Interviewer: Which surface of the putative HNH nuclease YajD does this antibody Fv cover?

The target, possibly one domain of the protein: MNFYKSTKWIHKREKILRRDKYECQECKRYGKTIEAKTVHHIHPLEIRPEMGLINKNLISLCNKCHEGMHNRQTSGLSEDGLRLLERVAPPTPE

The starting Fv: VH: EVQLVQSGAEVKKPGASVKVSCKASGYYSTPYDSHWVRQAPGQGLEWMGRIYEKDGEPNYAQKFQGRVTMTRDTSISTAYMELSRLRSDDTAVYYCARDFATYWGQGTLVTVSS VL: QSVLTQPPSVSEAPRQRVTISCSGSSSNNENAIVHWYQQLPGKAPKLLIYYNKFRVAGVSDRFSGSKSGTSASLAISGLQSEDEADYYCAAVDFNSIPTVFGGGTKLTVL

Predicted complex (target, then binder):
């Protein structure tokens, strides 16, 4: 079953987009208003599946910023993805 | 929950080949890469290579280039590692690991003895 | 290929603190990401710390990771006998596929 096709994810994605006013939160940090197209997992879903629906682990991004969060040659985070991860307070275990 | 289940232990003679399988279940995202790591008795972890599931493109550690072949069958979520021209110092536990060692299989002992 | 150096073994008394170092020899490895793995006797390794310092779910806060430049550390406080294991660091460069494991550190709780 694909997590991204689940009803829980579809509803959560819309909630996060509304929370973020459909604006890319990374572009907003630099004074730009750009429409968000996707919701990114700050702590990767495959490593922390229990945080897949946690609001603080989710952020609305435009396509360019979202592509920039991932390594092009692996399944992991890019340097930008790691910087974002480090800016967000680490979740407590459990 | 992601689980990786490997094929059973093998006993081989020098000069033979071995093919280890690794079947994944419970995954959350695609695409992913599958890594192969071995561990000789009492020794550390040794990276052998990886295969990217999406396009089947492998990258091998130089030590194993020419002796190792990594493949996958996406229809059954299974990765394979084949090591040829076995010798006694290839005796080890062979692990598969997904998403660079986020998830590990249980290991497959391959014993090479005359 | 980069080399990651770990002490071969460390030991300390119960309830004390131990630190396991992991240092790189590569001149351009300051951007590498370090993961830490615990391998209990007879078991497969399991991910303990990811992206330098973040704990996997269920890992006690007695375990902490840090990284400065090419040097990384795993600290374990409040040592318990069940912490006896081999610990491996691994580094992943943002720009390369080959991954390097440290040689491993055997932890003994005396």
């Amino acid at each position: 079953m694909n997590f991204y096709k689940s009803t829980k994810w579809i509803h959560k994605r819309e909630k996060i987009l509304r929370r973020d006013k459909y604006e890319c939160q990374e572009c907003k940090r630099y004074g730009k208003t750009i429409e968000a197209k996707t919701v990114h997992h700050i702590h990767p879903l495959e490593i922390r599946p229990e945080m897949g629906l946690i609001n603080k682990n989710l952020i609305s991004l435009c396509n360019k910023c979202h592509e920039g969060m991932h390594n092009r040659q692996t399944s992991g985070l890019s340097e930008d993805g790691l910087r974002l991860l480090e800016r967000v307070a680490p979740p407590t275990p459990e | 929950e992601v689980q990786l289940v490997q094929s059973g232990a093998e006993v081989k003679k020098p000069g033979a080949s071995v093919k280890v399988s690794c079947k994944a279940s419970g995954y959350y995202s695609t695409p992913y890469d599958s890594h192969w790591v071995r561990q000789a008795p009492g020794q550390g972890l040794e990276w052998m290579g990886r295969i990217y599931e999406k396009d089947g493109e492998p990258n091998y550690a130089q030590k194993f280039q020419g002796r190792v072949t990594m493949t996958r069958d996406t229809s059954i979520s299974t990765a394979y590692m084949e090591l040829s021209r076995l010798r006694s110092d290839d005796t080890a536990v062979y692990y598969c690991a997904r998403d660079f060692a986020t998830y590990w299989g249980q290991g497959t002992l391959v014993t090479v003895s005359s | 290929q980069s080399v990651l150096t770990q002490p071969p073994s460390v030991s300390e008394a119960p309830r004390q603190r131990v630190t396991i170092s992991c240092s790189g020899s590569s001149s351009n490895n300051e951007n590498a990401i370090v993961h830490w793995y615990q391998q209990l006797p007879g078991k497969a390794p399991k991910l303990l710390i990811y992206y330098n310092k973040f704990r996997v779910a269920g890992v006690s806060d007695r375990f902490s990771g840090s990284k400065s430049g090419t040097s990384a550390s795993l600290a374990i406080s409040g040592l318990q006998s069940e912490d006896e294991a081999d610990y491996y660091c691994a580094a992943v460069d943002f720009n390369s596929i080959p991954t390097v494991f440290g040689g491993g550190t055997k932890l003994t709780v005396l």

Designer: Mainly two loops, His43 to Pro49 and Asn71 to Ser78, and the helical face bearing Leu82, Leu85 and Glu86. Those are target residues; binder residues carry VH or VL, numbered sequentially along each chain. Every structure and binding effect discussed here is computed, not measured.

Interviewer: Take a candidate with phenylalanine in place of VH Tyr103, aspartate in place of VL Val56 and tyrosine in place of VL Phe94.

Designer: It badly underperforms the start in silico, with no reliable pose. Originally, VH Tyr103 hydrogen-bonds to Glu46's backbone, VL Val56 grazes Arg48, and VL Phe94 rests against Ser78 and Glu79. Without trustworthy new contacts, I can't say which replacement hurts.

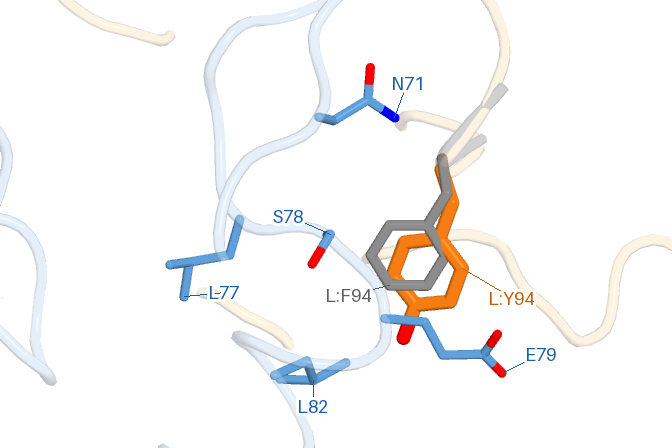
Tyrosine (orange) in place of VL Phe94 (gray), with the target's Asn71, Ser78 and Glu79 among the residues in blue. Here and below, any dashes link polar atoms that lie close in one sampled model; the discussion ignores those that don't recur across predictions.

Interviewer: What about tyrosine in place of VH Asp33?

Designer: It is predicted to bind much more weakly. The aspartate hardly reaches Ser75, whereas tyrosine lies along Gln73 to Ser75 and hydrogen-bonds to Gln73's backbone. These added contacts don't explain the loss. The start remains the current lead.

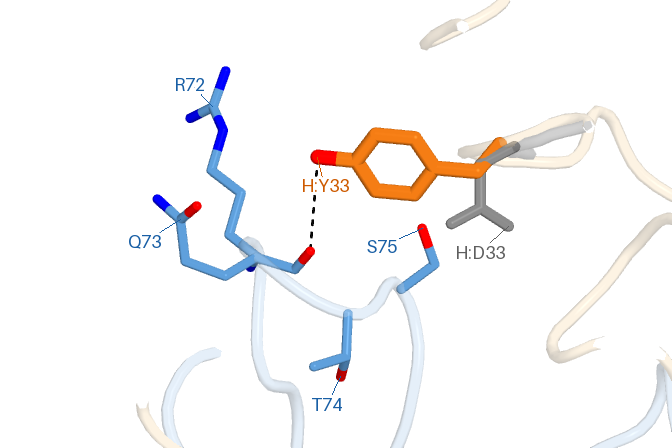
Tyrosine in place of VH Asp33, beside target residues Arg72 to Ser75.

Interviewer: Suppose we put asparagine in place of VH Asp99, arginine in place of VL Lys53 and histidine in place of VL Val56.

Designer: The calculation favors that, and all three carry forward. VH Asn99 still meets Glu46, presumably without the aspartate's charge repulsion. VL Arg53 forms a salt bridge with Glu86, where lysine had no stable partner. VL His56 touches Ile47 and hydrogen-bonds to its backbone, where valine only brushed Arg48. This candidate alone can't apportion the credit.

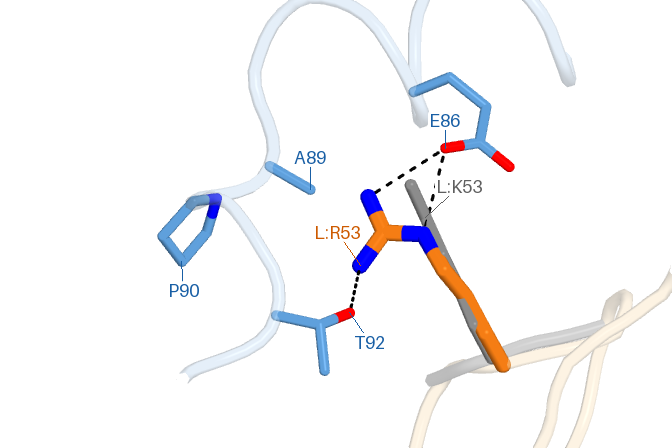
Arginine in place of VL Lys53, near the target's Glu86 and Pro90.

Interviewer: And alanine in place of VH Thr102?

Designer: It underperforms the current lead in silico. Both residues contact Ile47, but the smaller alanine may fill that space less well. Threonine stays.

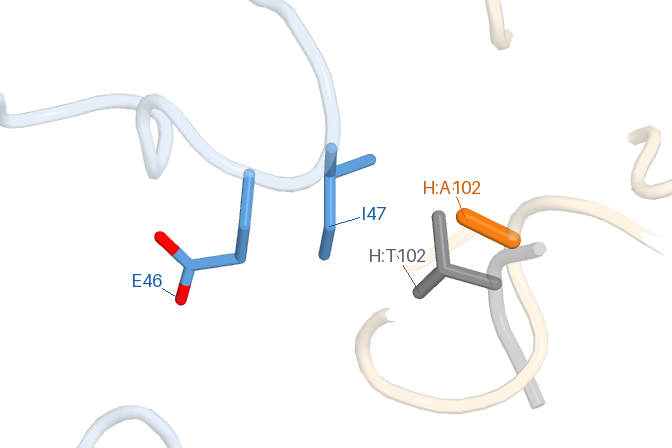
Alanine in place of VH Thr102, with the target's Glu46 and Ile47.

Interviewer: How does lysine in place of VL Phe54 fare?

Designer: Predicted binding is far weaker. The phenylalanine spreads across His43, Leu85, Glu86 and Ala89. Lysine keeps the first two and hydrogen-bonds to Leu85's backbone, while VL His56 loses its packing against Ile47. A thin, charged chain seems a poor substitute for a broad ring here.

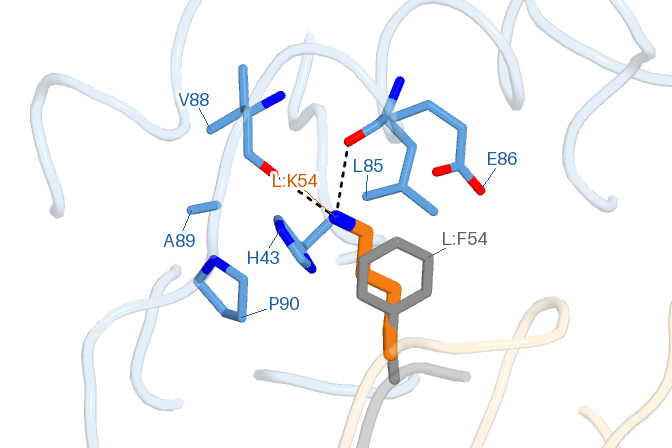
Lysine in place of VL Phe54, among the target's His43, Leu85, Glu86 and Ala89.

Interviewer: What happens with glutamine in place of VH Ser29?

Designer: It performs about level in silico. Serine hydrogen-bonds to Glu46, while glutamine merely skims Met1, so that bond looks dispensable. The current lead stands.

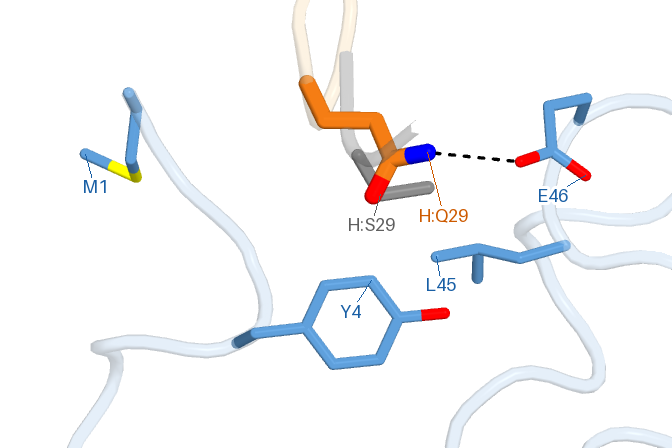
Glutamine in place of VH Ser29, near the target's Met1 and Glu46, with the old binder laid onto the new pose.

Interviewer: And lysine back in place of VL Arg53?

Designer: That is disfavored by the calculation. The salt bridge to Glu86 dwindles to a faint touch, and VL Phe94 loses contact with Leu82. This isolates one of the earlier replacements: arginine contributes, probably because its longer reach and forked tip engage the carboxylate better. It stays.

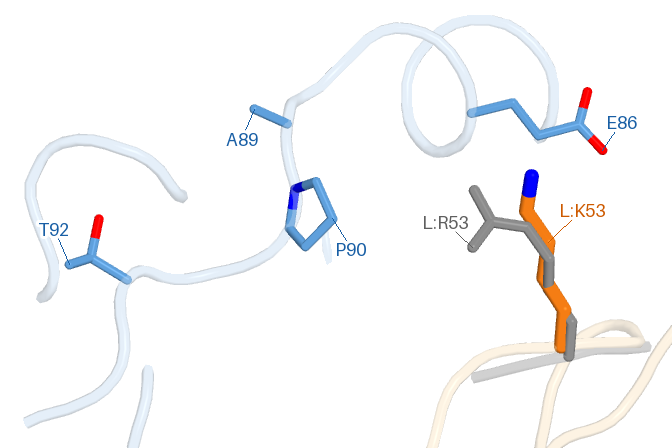
Lysine in place of VL Arg53, near the target's Glu86.

Interviewer: What does arginine in place of VH Tyr52 do?

Designer: Predicted binding is essentially unchanged, and it isn't adopted. Tyrosine just brushes Arg72 and Ser75, and arginine just brushes Gln73, suggesting a peripheral position.

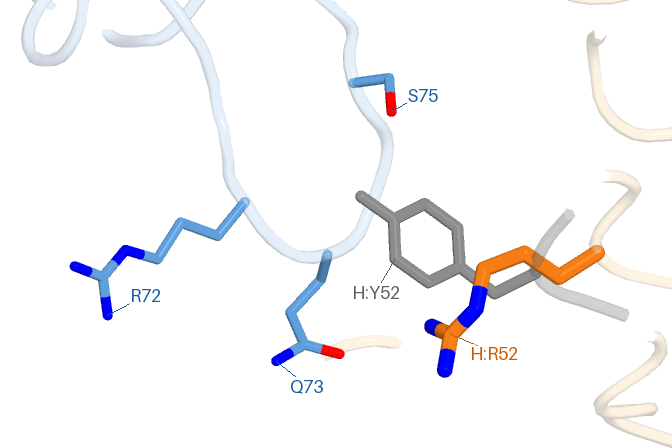
Arginine in place of VH Tyr52, facing the target's Arg72, Gln73 and Ser75.

Interviewer: Consider tryptophan in place of VH Thr102, serine in place of VL Tyr50 and leucine in place of VL Tyr51.

Designer: The calculation strongly disfavors it and finds no dependable pose. All three original residues contact Ile47. VL Tyr50 also hydrogen-bonds to His43 and Arg48, while VL Tyr51 covers Leu77, Leu82 and Leu85. Removing two rings and adding bulk nearby plausibly disrupts this core, though no single replacement can be blamed.

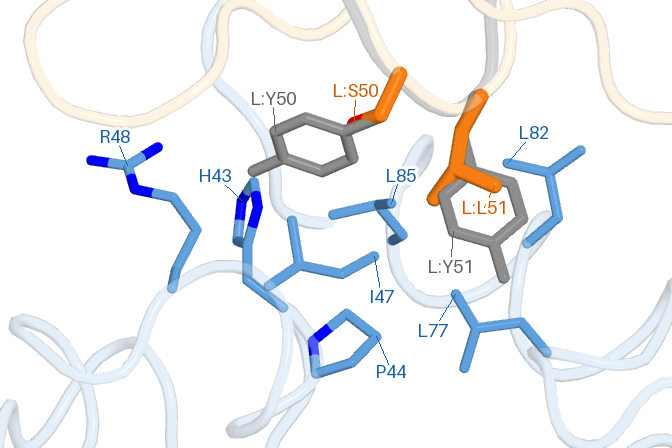
Serine in place of VL Tyr50 and leucine in place of VL Tyr51, around the target's Ile47, Arg48 and Leu77, with the variant laid onto the earlier pose.

Interviewer: What about glutamate in place of VH Phe100?

Designer: It outperforms the current lead in silico and takes over. Phenylalanine lay against Thr74, Ser75 and Gly76; glutamate only grazes Ile47, Ser75 and Gly76. Meanwhile VH Tyr32 settles against Glu46 and Ser75. Removing the ring may let its neighbors fit better, but glutamate's own contacts don't explain the gain.

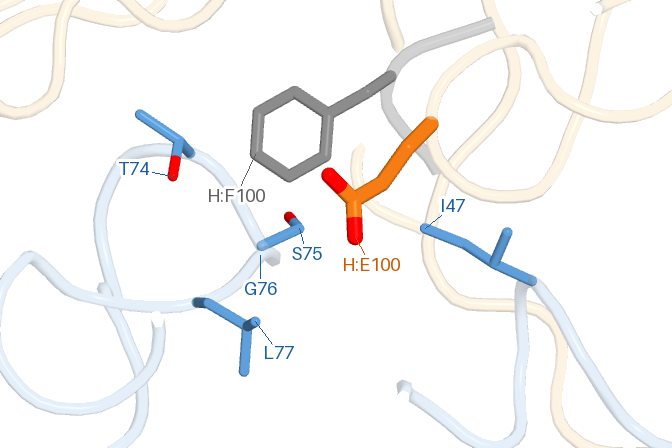
Glutamate in place of VH Phe100, near the target's Ile47 and Thr74 to Gly76.

Interviewer: Take glutamate in place of VH Asp33 with phenylalanine in place of VH Asn99.

Designer: The calculation has no real preference, so neither is kept. VH Glu33 reaches Thr74, where aspartate had no lasting contact. VH Phe99 touches Glu46 and Ser75 but lacks asparagine's hydrogen bond to Glu46's backbone, which VH Tyr103 now engages. Gains and losses may cancel.

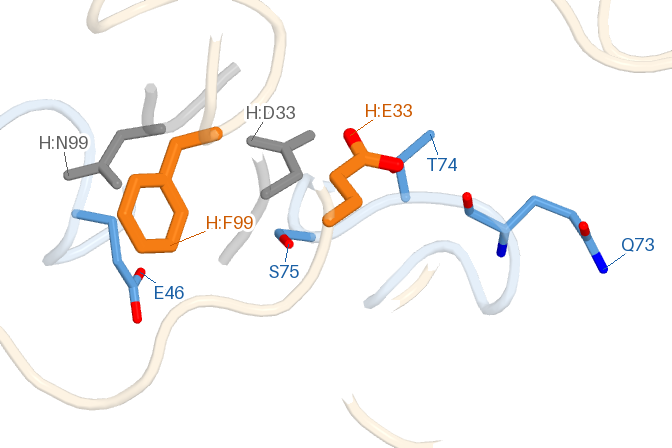
Glutamate in place of VH Asp33 and phenylalanine in place of VH Asn99, with the target's Glu46, Thr74 and Ser75.

Interviewer: How about tyrosine in place of VH Thr102, lysine in place of VL Asn52 and arginine in place of VL Phe94?

Designer: It underperforms by a wide margin in silico. VH Tyr102 still meets Ile47, and VL Lys52 gains a salt bridge to Glu86 where asparagine skimmed Leu82. But VL Arg94 trades packing on Ser78 and Glu79, and a backbone bond to Asn71, for a bond to Leu77's backbone. The pose shifts, and VH Asn99 loses Glu46. One salt bridge apparently can't offset that rearrangement.

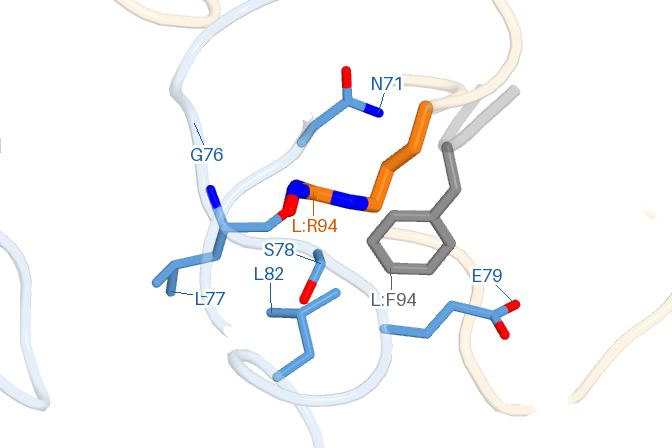
Arginine in place of VL Phe94, near the target's Asn71, Leu77, Ser78 and Glu79.

Interviewer: And serine in place of VH Tyr32 with tyrosine in place of VH Asp33?

Designer: This candidate is predicted to bind more tightly and becomes the current lead. VH Ser32 gives up the old ring's packing on Glu46 and Ser75, while VH Tyr33 reaches Ser75. Nearby, VH Ser29 gains Leu45 and VH Thr30 gains Tyr4. The same tyrosine fared badly alone, so perhaps it needs room from a smaller neighbor, though other replacements have also accumulated since.

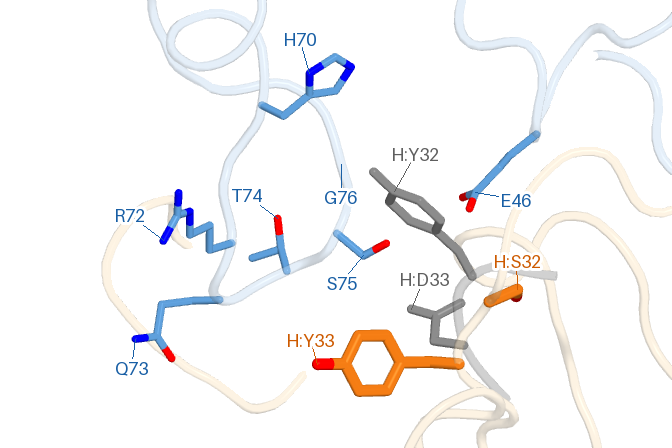
Serine in place of VH Tyr32 and tyrosine in place of VH Asp33, near the target's Glu46 and Ser75.

Interviewer: What about asparagine in place of VH Pro31, glycine in place of VH Arg50 and glycine in place of VL Ala57?

Designer: Weaker binding is predicted, so they are dropped. VH Gly50 loses arginine's hydrogen bond to Gln73's backbone, although VH Tyr33 picks one up. The other two positions touch the target only lightly, before and after. Contacts with Met1, Tyr4 and Leu45 disappear, possibly because losing proline loosens that VH loop.

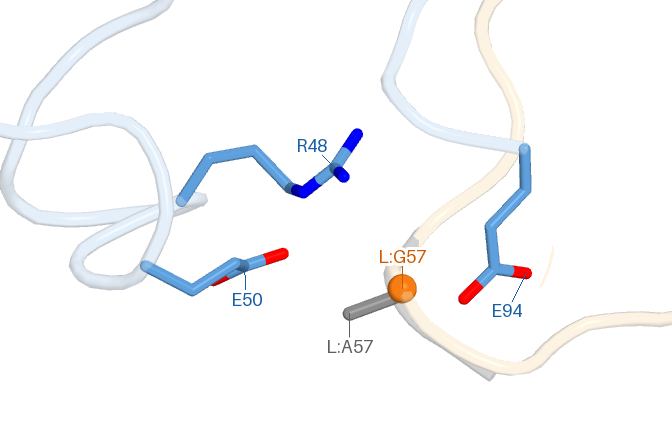
Glycine in place of VL Ala57, near the target's Arg48 and Glu50.

Interviewer: And tryptophan in place of VH Tyr103, phenylalanine in place of VL Tyr51 and tyrosine in place of VL Arg53?

Designer: The calculation disfavors the set. VH Trp103 turns light touches into packing on Pro49 and a bond to Glu46's backbone. VL Tyr53 rests on Pro91, whereas arginine by now only grazes Glu86 and Pro90. VL Phe51 loses Ile47 and, lacking a hydroxyl, the bond to Leu77's backbone, a plausible but unisolated cause.

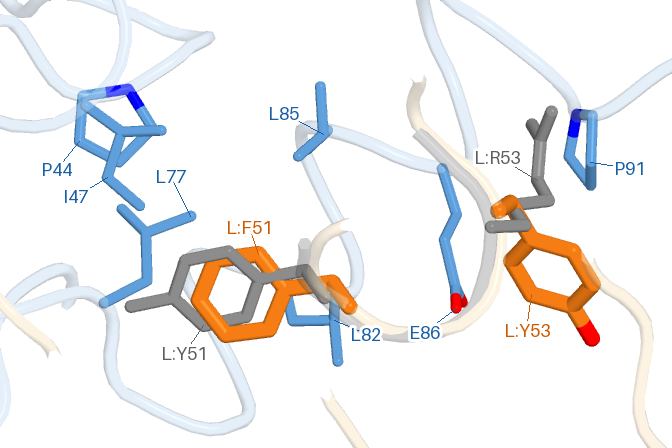
Phenylalanine in place of VL Tyr51 and tyrosine in place of VL Arg53, with the target's Ile47, Leu77, Glu86 and Pro91.

Interviewer: Which design comes out best overall?

Designer: The one carrying VH Ser32, Tyr33, Asn99 and Glu100, with VL Arg53 and His56. It far outperforms the start in silico, with a confidently modelled interface.

Its sequence: VH: EVQLVQSGAEVKKPGASVKVSCKASGYYSTPSYSHWVRQAPGQGLEWMGRIYEKDGEPNYAQKFQGRVTMTRDTSISTAYMELSRLRSDDTAVYYCARNEATYWGQGTLVTVSS VL: QSVLTQPPSVSEAPRQRVTISCSGSSSNNENAIVHWYQQLPGKAPKLLIYYNRFRHAGVSDRFSGSKSGTSASLAISGLQSEDEADYYCAAVDFNSIPTVFGGGTKLTVL

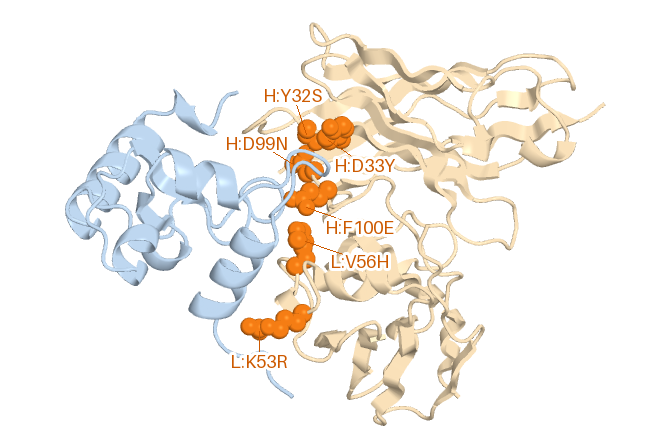
The final complex, with the target pale blue, the binder pale orange and side chains that differ from the start as orange spheres.

Interviewer: So what does this target want from a binder?

Designer: The predictions favor an aromatic core: VL Tyr50 and Tyr51 around Ile47, with hydroxyls available for hydrogen bonds, VL Phe54 across His43 and Leu85, and VL Phe94 against Ser78 and Glu79. They prefer threonine to alanine at VH 102, and arginine to lysine at VL 53, although its salt bridge doesn't persist.

Within combinations, they favor neutral VH Asn99 beside Glu46, VL His56 bonding to Ile47's backbone, and VH Tyr33 paired with small VH Ser32. Glutamate beats phenylalanine at VH 100, despite ending up near the like charge of Glu46. They argue against swapping the core rings for small or charged side chains, and against assuming that extra contacts mean a better design.